Mutating a nanobody against a tetratricopeptide repeat domain

The target was a tetratricopeptide repeat-containing domain from Mesangiospermae.

Target sequence: MSEPEFSVKRTQHLGSLFFSGLLNEAKGLHKEALRAFRRAYGVEPTYVPSLVSIANVLRQQGMNNLSMPVVESYLTEALRLDGRNHSTWYNIGLLYKEKAKGGEASASIEAVECFEAATVLKESAPVEPFR

Starting nanobody, numbered sequentially along the chain: QVQLQESGGGLVQPGGSLRLSCAASGRTGNPLFESWFRQAPGKEREFVAVASLITGRTFYADSVQGRFTVSRDDAKNTVYLQMNSLKPEDTAVYYCAIRRLSGDSSNTRYWGQGTQVTVSA

A model of the two together, with the target as the first chain:
């Protein structure tokens, strides 16, 4: 029993939901994208791309006192699950960039440092088709 | 919860030097940034310096560039601010701060209580 059919179907379902989220996001359909990414998160709570994508869409919908902690929570969990994921670091950088736009001291420096970390991790990432 | 305690403040003459320490204790986690701010009476708190624990780089406000240096003793979990060529304009309460990510859902800066630096003839 090396490849149970149930496990293959779950993986295919996860990929389908996540891809649907990406398509809706590309169309600017944020509510639909968020719904798809949240469903992917429901299928596999440790799937880091869904966590990062949820945080990214929520940030784009506008940050406030209610949504800021939620975005931070998703990125904190993403970083805990995989501390070397360049997309996570890039999105933390975007979060600090939003804080800098809000006037938070030194947040622009912190954003740049996170973007630098994302760049370094992407350049050192193992095996990619075009790297 | 993380606790930060600054020390090393005091009275010094213009042109003198001081070294501030910031000892971190409690649940420090994996901090991403360690920074120094200062607040003079009647003014807003202003940025002084930040050390990136991600890249190892340090950054300084223009007003202190070349005079102040941040360093760290990992074994003691302590950050230092070396202040040279001090000017009366450097007179302020100095605060250390850290920013970290953790499983808490919070990404807020944590602040120490401050230490007074007075530069006066």
């Amino acid at each position: 029993m090396s490849e149970p059919e149930f496990s293959v179907k779950r993986t295919q379902h996860l990929g389908s939901l996540f891809f649907s989220g990406l398509l809706n996001e590309a169309k600017g359909l944020h509510k639909e994208a968020l719904r798809a990414f949240r469903r992917a998160y429901g299928v596999e709570p440790t799937y880091v791309p869904s966590l990062v994508s949820i945080a990214n869409v929520l940030r784009q919908q506008g940050m406030n006192n209610l949504s800021m902690p939620v975005v931070e929570s998703y990125l904190t969990e993403a970083l805990r699950l995989d501390g070397r994921n360049h997309s996570t670091w890039y999105n933390i950088g975007l979060l600090y960039k939003e804080k800098a736009k809000g006037g938070e001291a030194s947040a622009s420096i912190e954003a740049v440092e996170c973007f630098e970390a994302a760049t370094v991790l992407k350049e050192s990432a193992p095996v990619e088709p075009f790297r | 919860q993380v606790q930060l305690q600054e020390s090393g403040g005091g009275l010094v003459q213009p042109g003198g030097s001081l070294r501030l320490s910031c000892a971190a204790s409690g649940r420090t986690g994996n901090p991403l940034f360690e920074s120094w701010f200062r607040q003079a009476p009647g003014k807003e708190r202003e940025f002084v310096a930040v050390a990136s624990l991600i890249t190892g780089r340090t950054f300084y406000a223009d007003s202190v560039q070349g005079r102040f240096t941040v360093s760290r003793d990992d074994a003691k979990n302590t950050v230092y601010l070396q202040m040279n060529s001090l000017k009366p304009e450097d007179t302020a309460v100095y605060y250390c701060a850290i920013r970290r990510l953790s499983g808490d859902s919070s990404n807020t800066r944590y602040w120490g209580q401050g230490t007074q630096v007075t530069v006066s003839a």

None of these binders was made or tested, so every structure and outcome below is a prediction.

The first design was S102L/N107D, in the binder's CDR3. S102 had grazed target T76, and N107 had no stable contact. Predicted binding dropped. L102 packed against T76 and D107 stayed unengaged, so the contacts did not explain the loss. The starting nanobody remained the current lead.

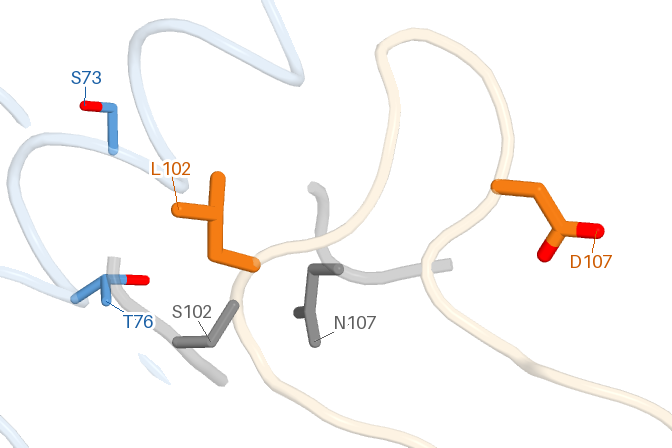
S102L/N107D near target S73 and T76, with old side chains gray, new ones orange and target residues blue. Here and below, any dashes link polar atoms that lie close in one sampled model; the text counts only contacts that most of the models share.

Next came F33W/I54V. In CDR1, F33 had rested against target Y96, E110, E113 and C114, while I54 in CDR2 lay on target W89. Computed affinity was sharply lowered, and no reliable binding arrangement emerged. Tryptophan may have been too bulky for its site, or valine too short to cover W89.

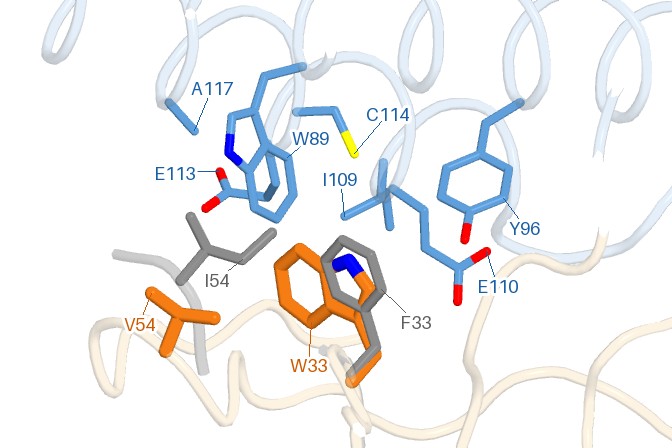
F33W/I54V overlaid on the earlier pose, near target W89, Y96 and E113.

S52D/T55D replaced two CDR2 residues that hydrogen-bonded to target E113. This greatly reduced predicted binding and left the pose uncertain. Negative charges placed beside a glutamate probably repelled it.

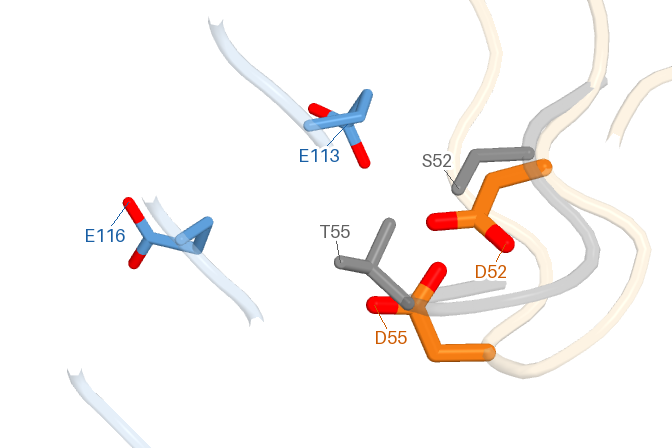
S52D/T55D overlaid on the earlier pose, near target E113 and E116.

In F59Y/R109Y, the old F59 of CDR2 had packed on target I109 and E113. Binder R109, in CDR3, had formed salt bridges with target E104 and E110 and hydrogen bonds with S106 and the A105 backbone. Modelled binding was worse than the current lead's. Y59 added a hydrogen bond to E113, but Y109 only brushed S106 and E110. Losing the arginine's charge pairing was the likely cost.

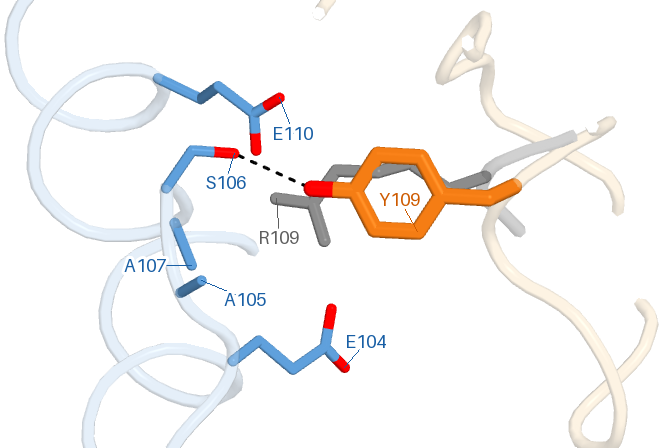
R109Y near target E104, S106 and E110.

F33S/I54N returned to the phenylalanine beside target Y96 and the isoleucine on target W89. Predicted binding deteriorated severely, with no dependable pose. Smaller, polar side chains presumably could not bury these aromatic surfaces.

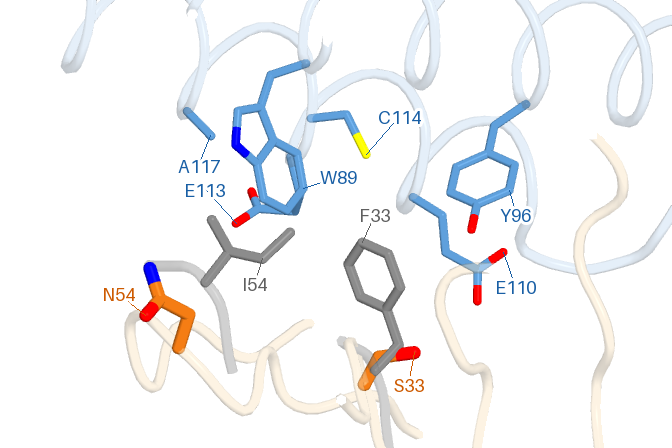
F33S/I54N overlaid on the earlier pose, near target W89, Y96 and C114.

F59Y/S105D changed the ring lying on target I109 and E113, plus a CDR3 serine that skimmed target P69 and E72. The variant gained predicted affinity and became the current lead. Y59 kept its packing and again hydrogen-bonded to E113, while D105 settled against P69. Either could have helped, and the result strengthened the suspicion that R109Y had caused the earlier loss.

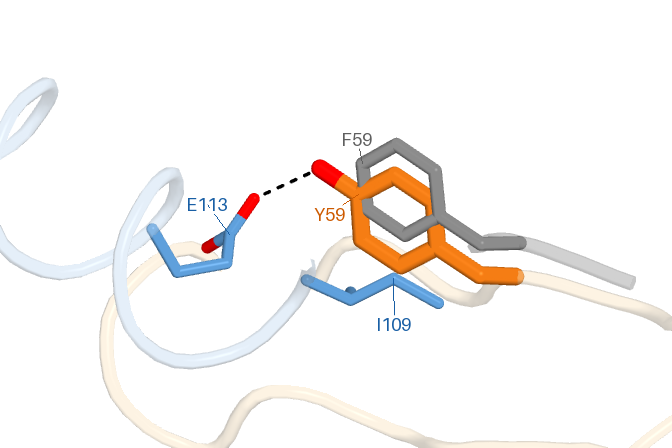
F59Y beside target I109 and E113.

L32Q/R57Q altered a CDR1 leucine resting on target W89 and Y96 and a CDR2 arginine that now formed salt bridges with target E113 and E116. Computed binding fell steeply, and the complex could not be placed reliably. Glutamine offered neither leucine's nonpolar surface nor arginine's charge, and either loss could have mattered.

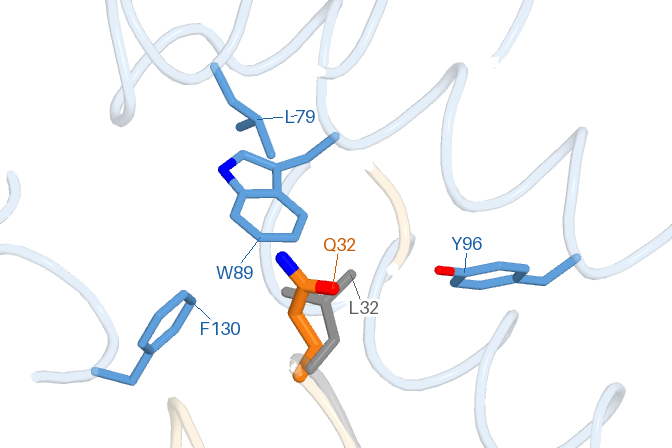
L32Q overlaid on the earlier pose, near target L79, W89 and Y96.

R57V/T108Y replaced the same arginine and a CDR3 threonine that lightly touched target E72 and K99. Predicted affinity was far lower, again without a trustworthy pose. A second setback on removing R57 suggested that its charge mattered, although the bulky tyrosine might also have interfered.

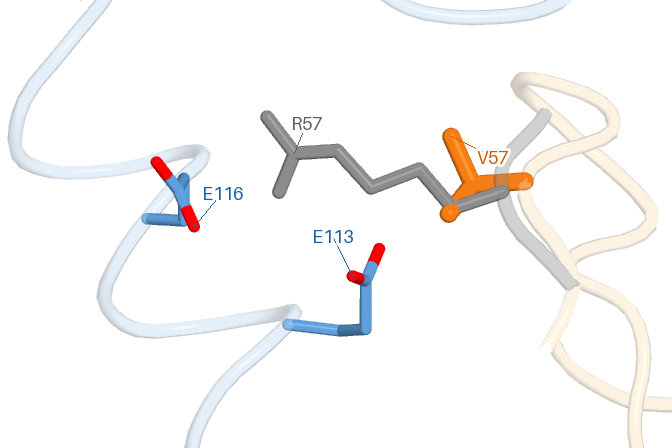
R57V overlaid on the earlier pose, near target E113 and E116.

In L53M/D105Q, the CDR2 leucine had no lasting contact and D105 had leaned on target P69. The mutations did essentially nothing to predicted binding and were not kept. M53 stayed unengaged and Q105 merely grazed target E72. Both positions seemed peripheral, hinting that F59Y had supplied the earlier gain.

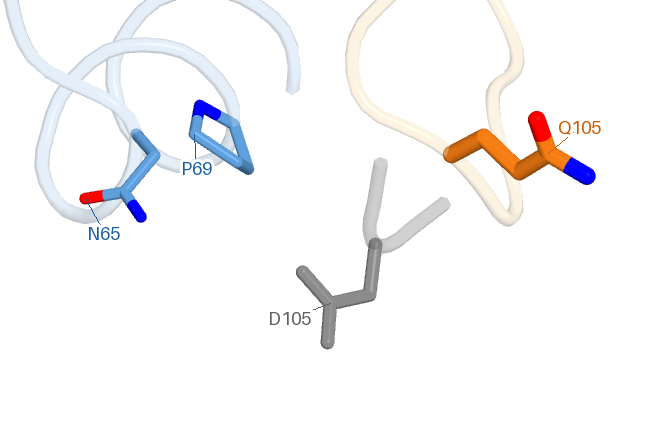
D105Q near target N65 and P69.

R99Y/D105W changed that aspartate and a CDR3 arginine that packed on target Y96 and paired with E104 and E110, despite the like charge of target K99 nearby. Modelled binding was much worse, with no clear pose. The loss of R99's salt bridges was a plausible cause, though a tryptophan at 105 might also have been hard to accommodate.

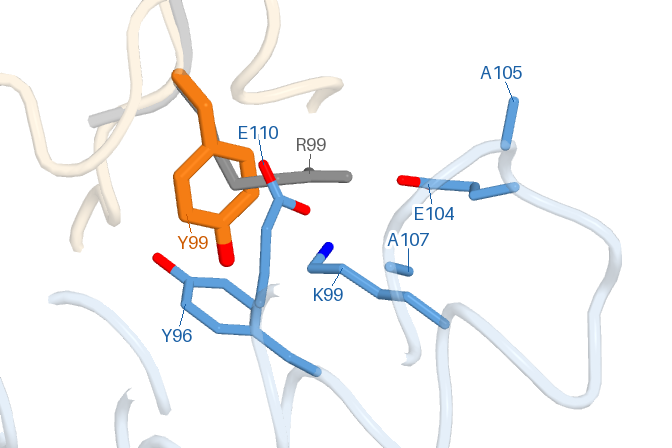
R99Y overlaid on the earlier pose, near target Y96, E104 and E110.

S52N/T55I revisited the serine and threonine that hydrogen-bonded to target E113. Predicted binding improved, making this the current lead. The binder shifted: N52 held a hydrogen bond to E113 and also reached target W89, while I55 packed on W89 and A117. Binder L32 gained contact with target L79, I54 with G83, and framework F37 moved from target A105 to I109. Binder F47 left target S106, and R57 lost its bridge to E116. Keeping a polar partner for E113 while covering more nonpolar surface probably outweighed those losses.

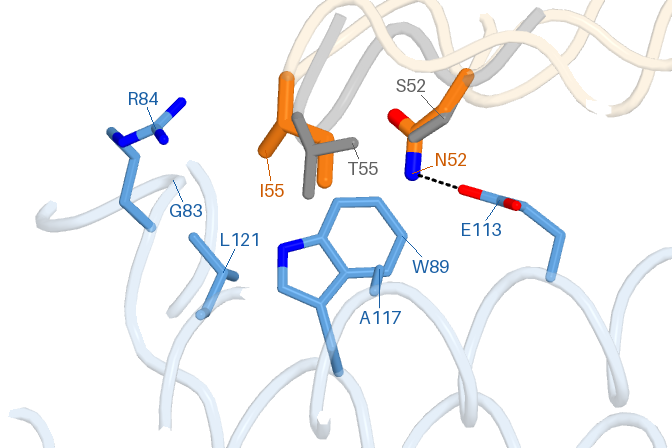
S52N/T55I near target W89, E113 and A117, with the old binder laid onto the new pose.

I55S/T108H replaced the new isoleucine on target W89 and A117 and the threonine now just brushing target K99. The variant lost much of its predicted affinity and had no settled pose. Serine would have uncovered the nonpolar patch, although histidine's share could not be separated.

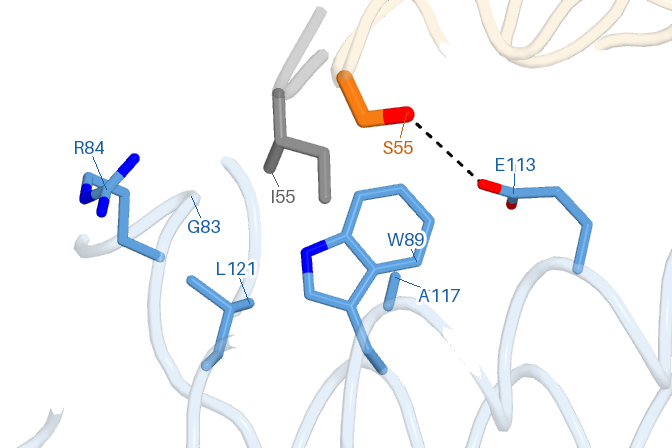
I55S near target W89, A117 and L121.

N52L/L101K changed the asparagine bonded to target E113 and a CDR3 leucine nestled among target E72, L75, T76 and I92. Computed binding plunged, and no convincing complex formed. Leucine could not supply the hydrogen bond, and lysine likely brought a charge into largely nonpolar surroundings.

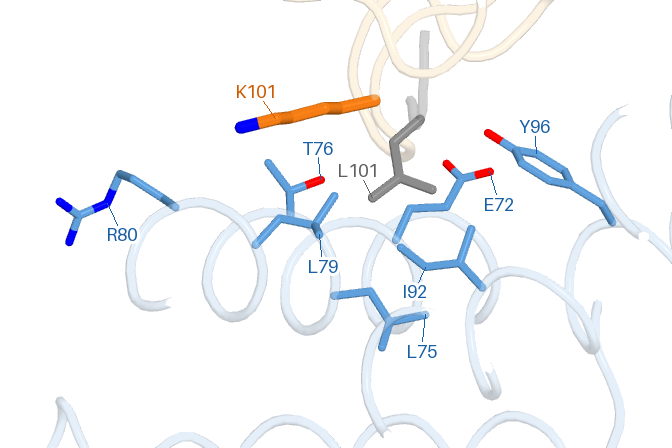
L101K overlaid on the earlier pose, near target E72, L75 and I92.

R99N/L101K combined the same leucine mutation with replacement of the arginine bridging target E104 and E110. Predicted affinity was again greatly lowered, with the pose unresolved. Asparagine was short and uncharged, but the accompanying lysine made it impossible to assign the blame.

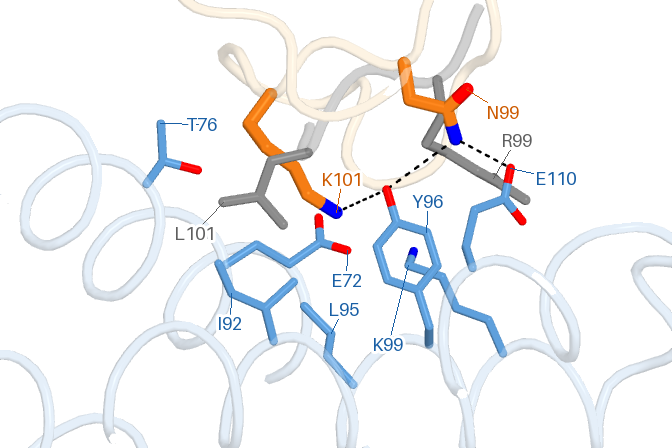
R99N/L101K near target I92, Y96 and E110.

In I54P/R109S, the isoleucine had covered target G83 and W89, and the arginine had bound target E110 and the S106 backbone. The pair reduced predicted binding. P54 retained only W89, S109 made no steady contact, and binder F37 left target I109. Binder R99 picked up a hydrogen bond to S106, which apparently did not make up for the missing salt bridge and packing.

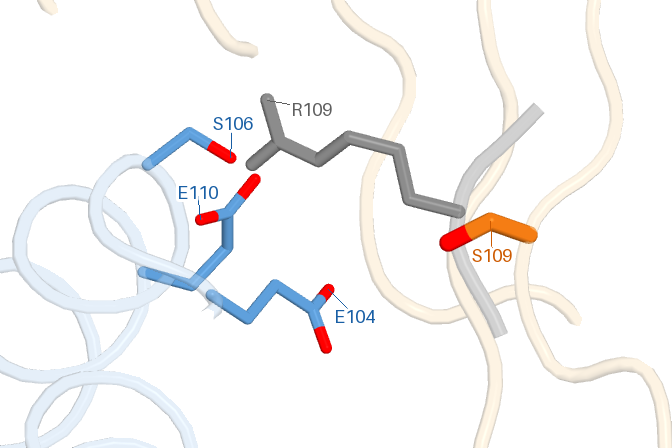
R109S near target E104, S106 and E110.

R57K/R109L replaced the arginines paired with target E113 and E110, respectively. Modelled binding was worse than the current lead's. K57 bridged to target E116 instead, L109 scarcely reached E104 and S106, and binder N52 lost E113. Although binder V50 and Y59 gained packing on E113, the thinner polar network around the glutamates probably cost more.

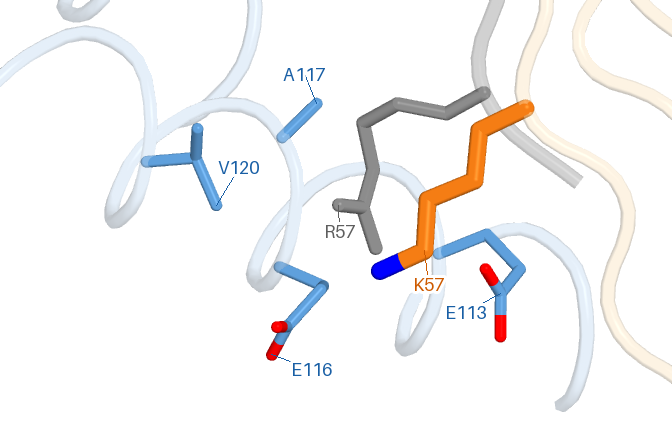
R57K near target E113, E116 and A117.

Y59R/S102V changed a tyrosine that by now only grazed target E113 and a serine resting on target E72. Predicted binding deteriorated. R59 formed a salt bridge with E113 and bonded to the target's I109 backbone, and V102 stayed on E72. However, the binder shifted: L32 traded target L79 for W89, N52 left W89 and I54 left G83. The disturbed packing may have outweighed the new charge pair.

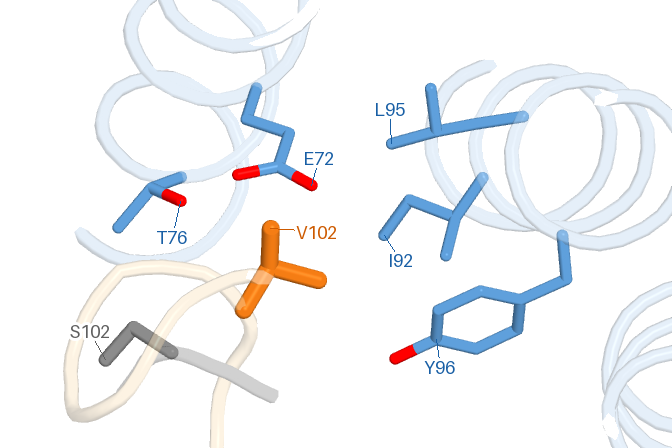
S102V near target E72, T76 and I92, with the old binder laid onto the new pose.

F33Y/I54Y altered the ring surrounded by target W89, Y96, E110, E113 and C114 and the isoleucine on target G83 and W89. The variant kept its predicted affinity and was not adopted. Y33 preserved the packing and hydrogen-bonded to E113 and the C114 backbone, while Y54 lay on L79 and W89. Binder I55 lost W89 and L101 lost target T76, so gains and losses may have cancelled.

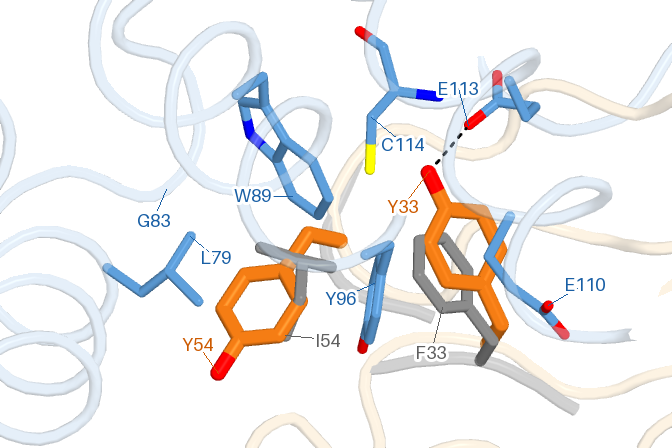
F33Y/I54Y near target L79, W89, E113 and C114.

The best design overall carried S52N/T55I/F59Y/S105D. It was predicted to bind far better than the starting nanobody, with a confidently modelled interface.

Final sequence: QVQLQESGGGLVQPGGSLRLSCAASGRTGNPLFESWFRQAPGKEREFVAVANLIIGRTYYADSVQGRFTVSRDDAKNTVYLQMNSLKPEDTAVYYCAIRRLSGDDSNTRYWGQGTQVTVSA

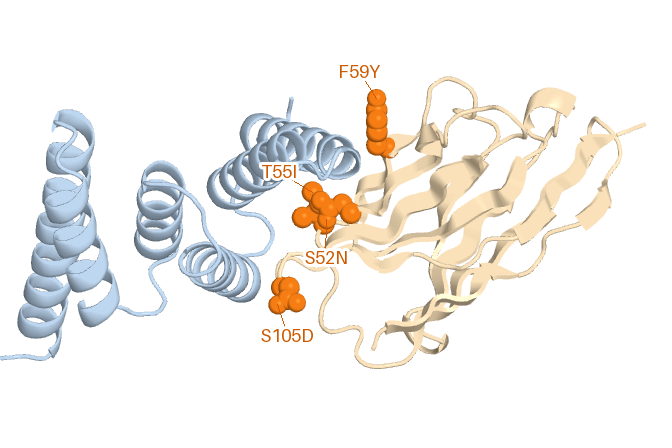
The final complex, with the target pale blue, the binder pale orange and mutated side chains as orange spheres.

The predictions favored a binder that covered the target's nonpolar surfaces and paired with its glutamates, though mutations always came in pairs and individual roles remain inferences. At binder position 33, phenylalanine or tyrosine suited the site between target W89, Y96 and C114. Hydrophobic residues at 32, 54, 55 and 101 covered the surface around target L75, L79, W89, I92 and A117, with room for tyrosine at 54. Binder F37, F47 and V50 enclosed target I109, but were never varied.

On the polar side, the models favored arginines at binder positions 57, 99 and 109, facing target E113, E104 and E110, and a neutral hydrogen-bonding residue such as asparagine at 52. Tyrosine suited 59, while 53 and 105 tolerated modest changes. The predictions argued against acidic residues beside target E113, small polar residues or lysine on the nonpolar patches, tryptophan at binder position 33, and new contacts gained at the expense of existing salt bridges or packing.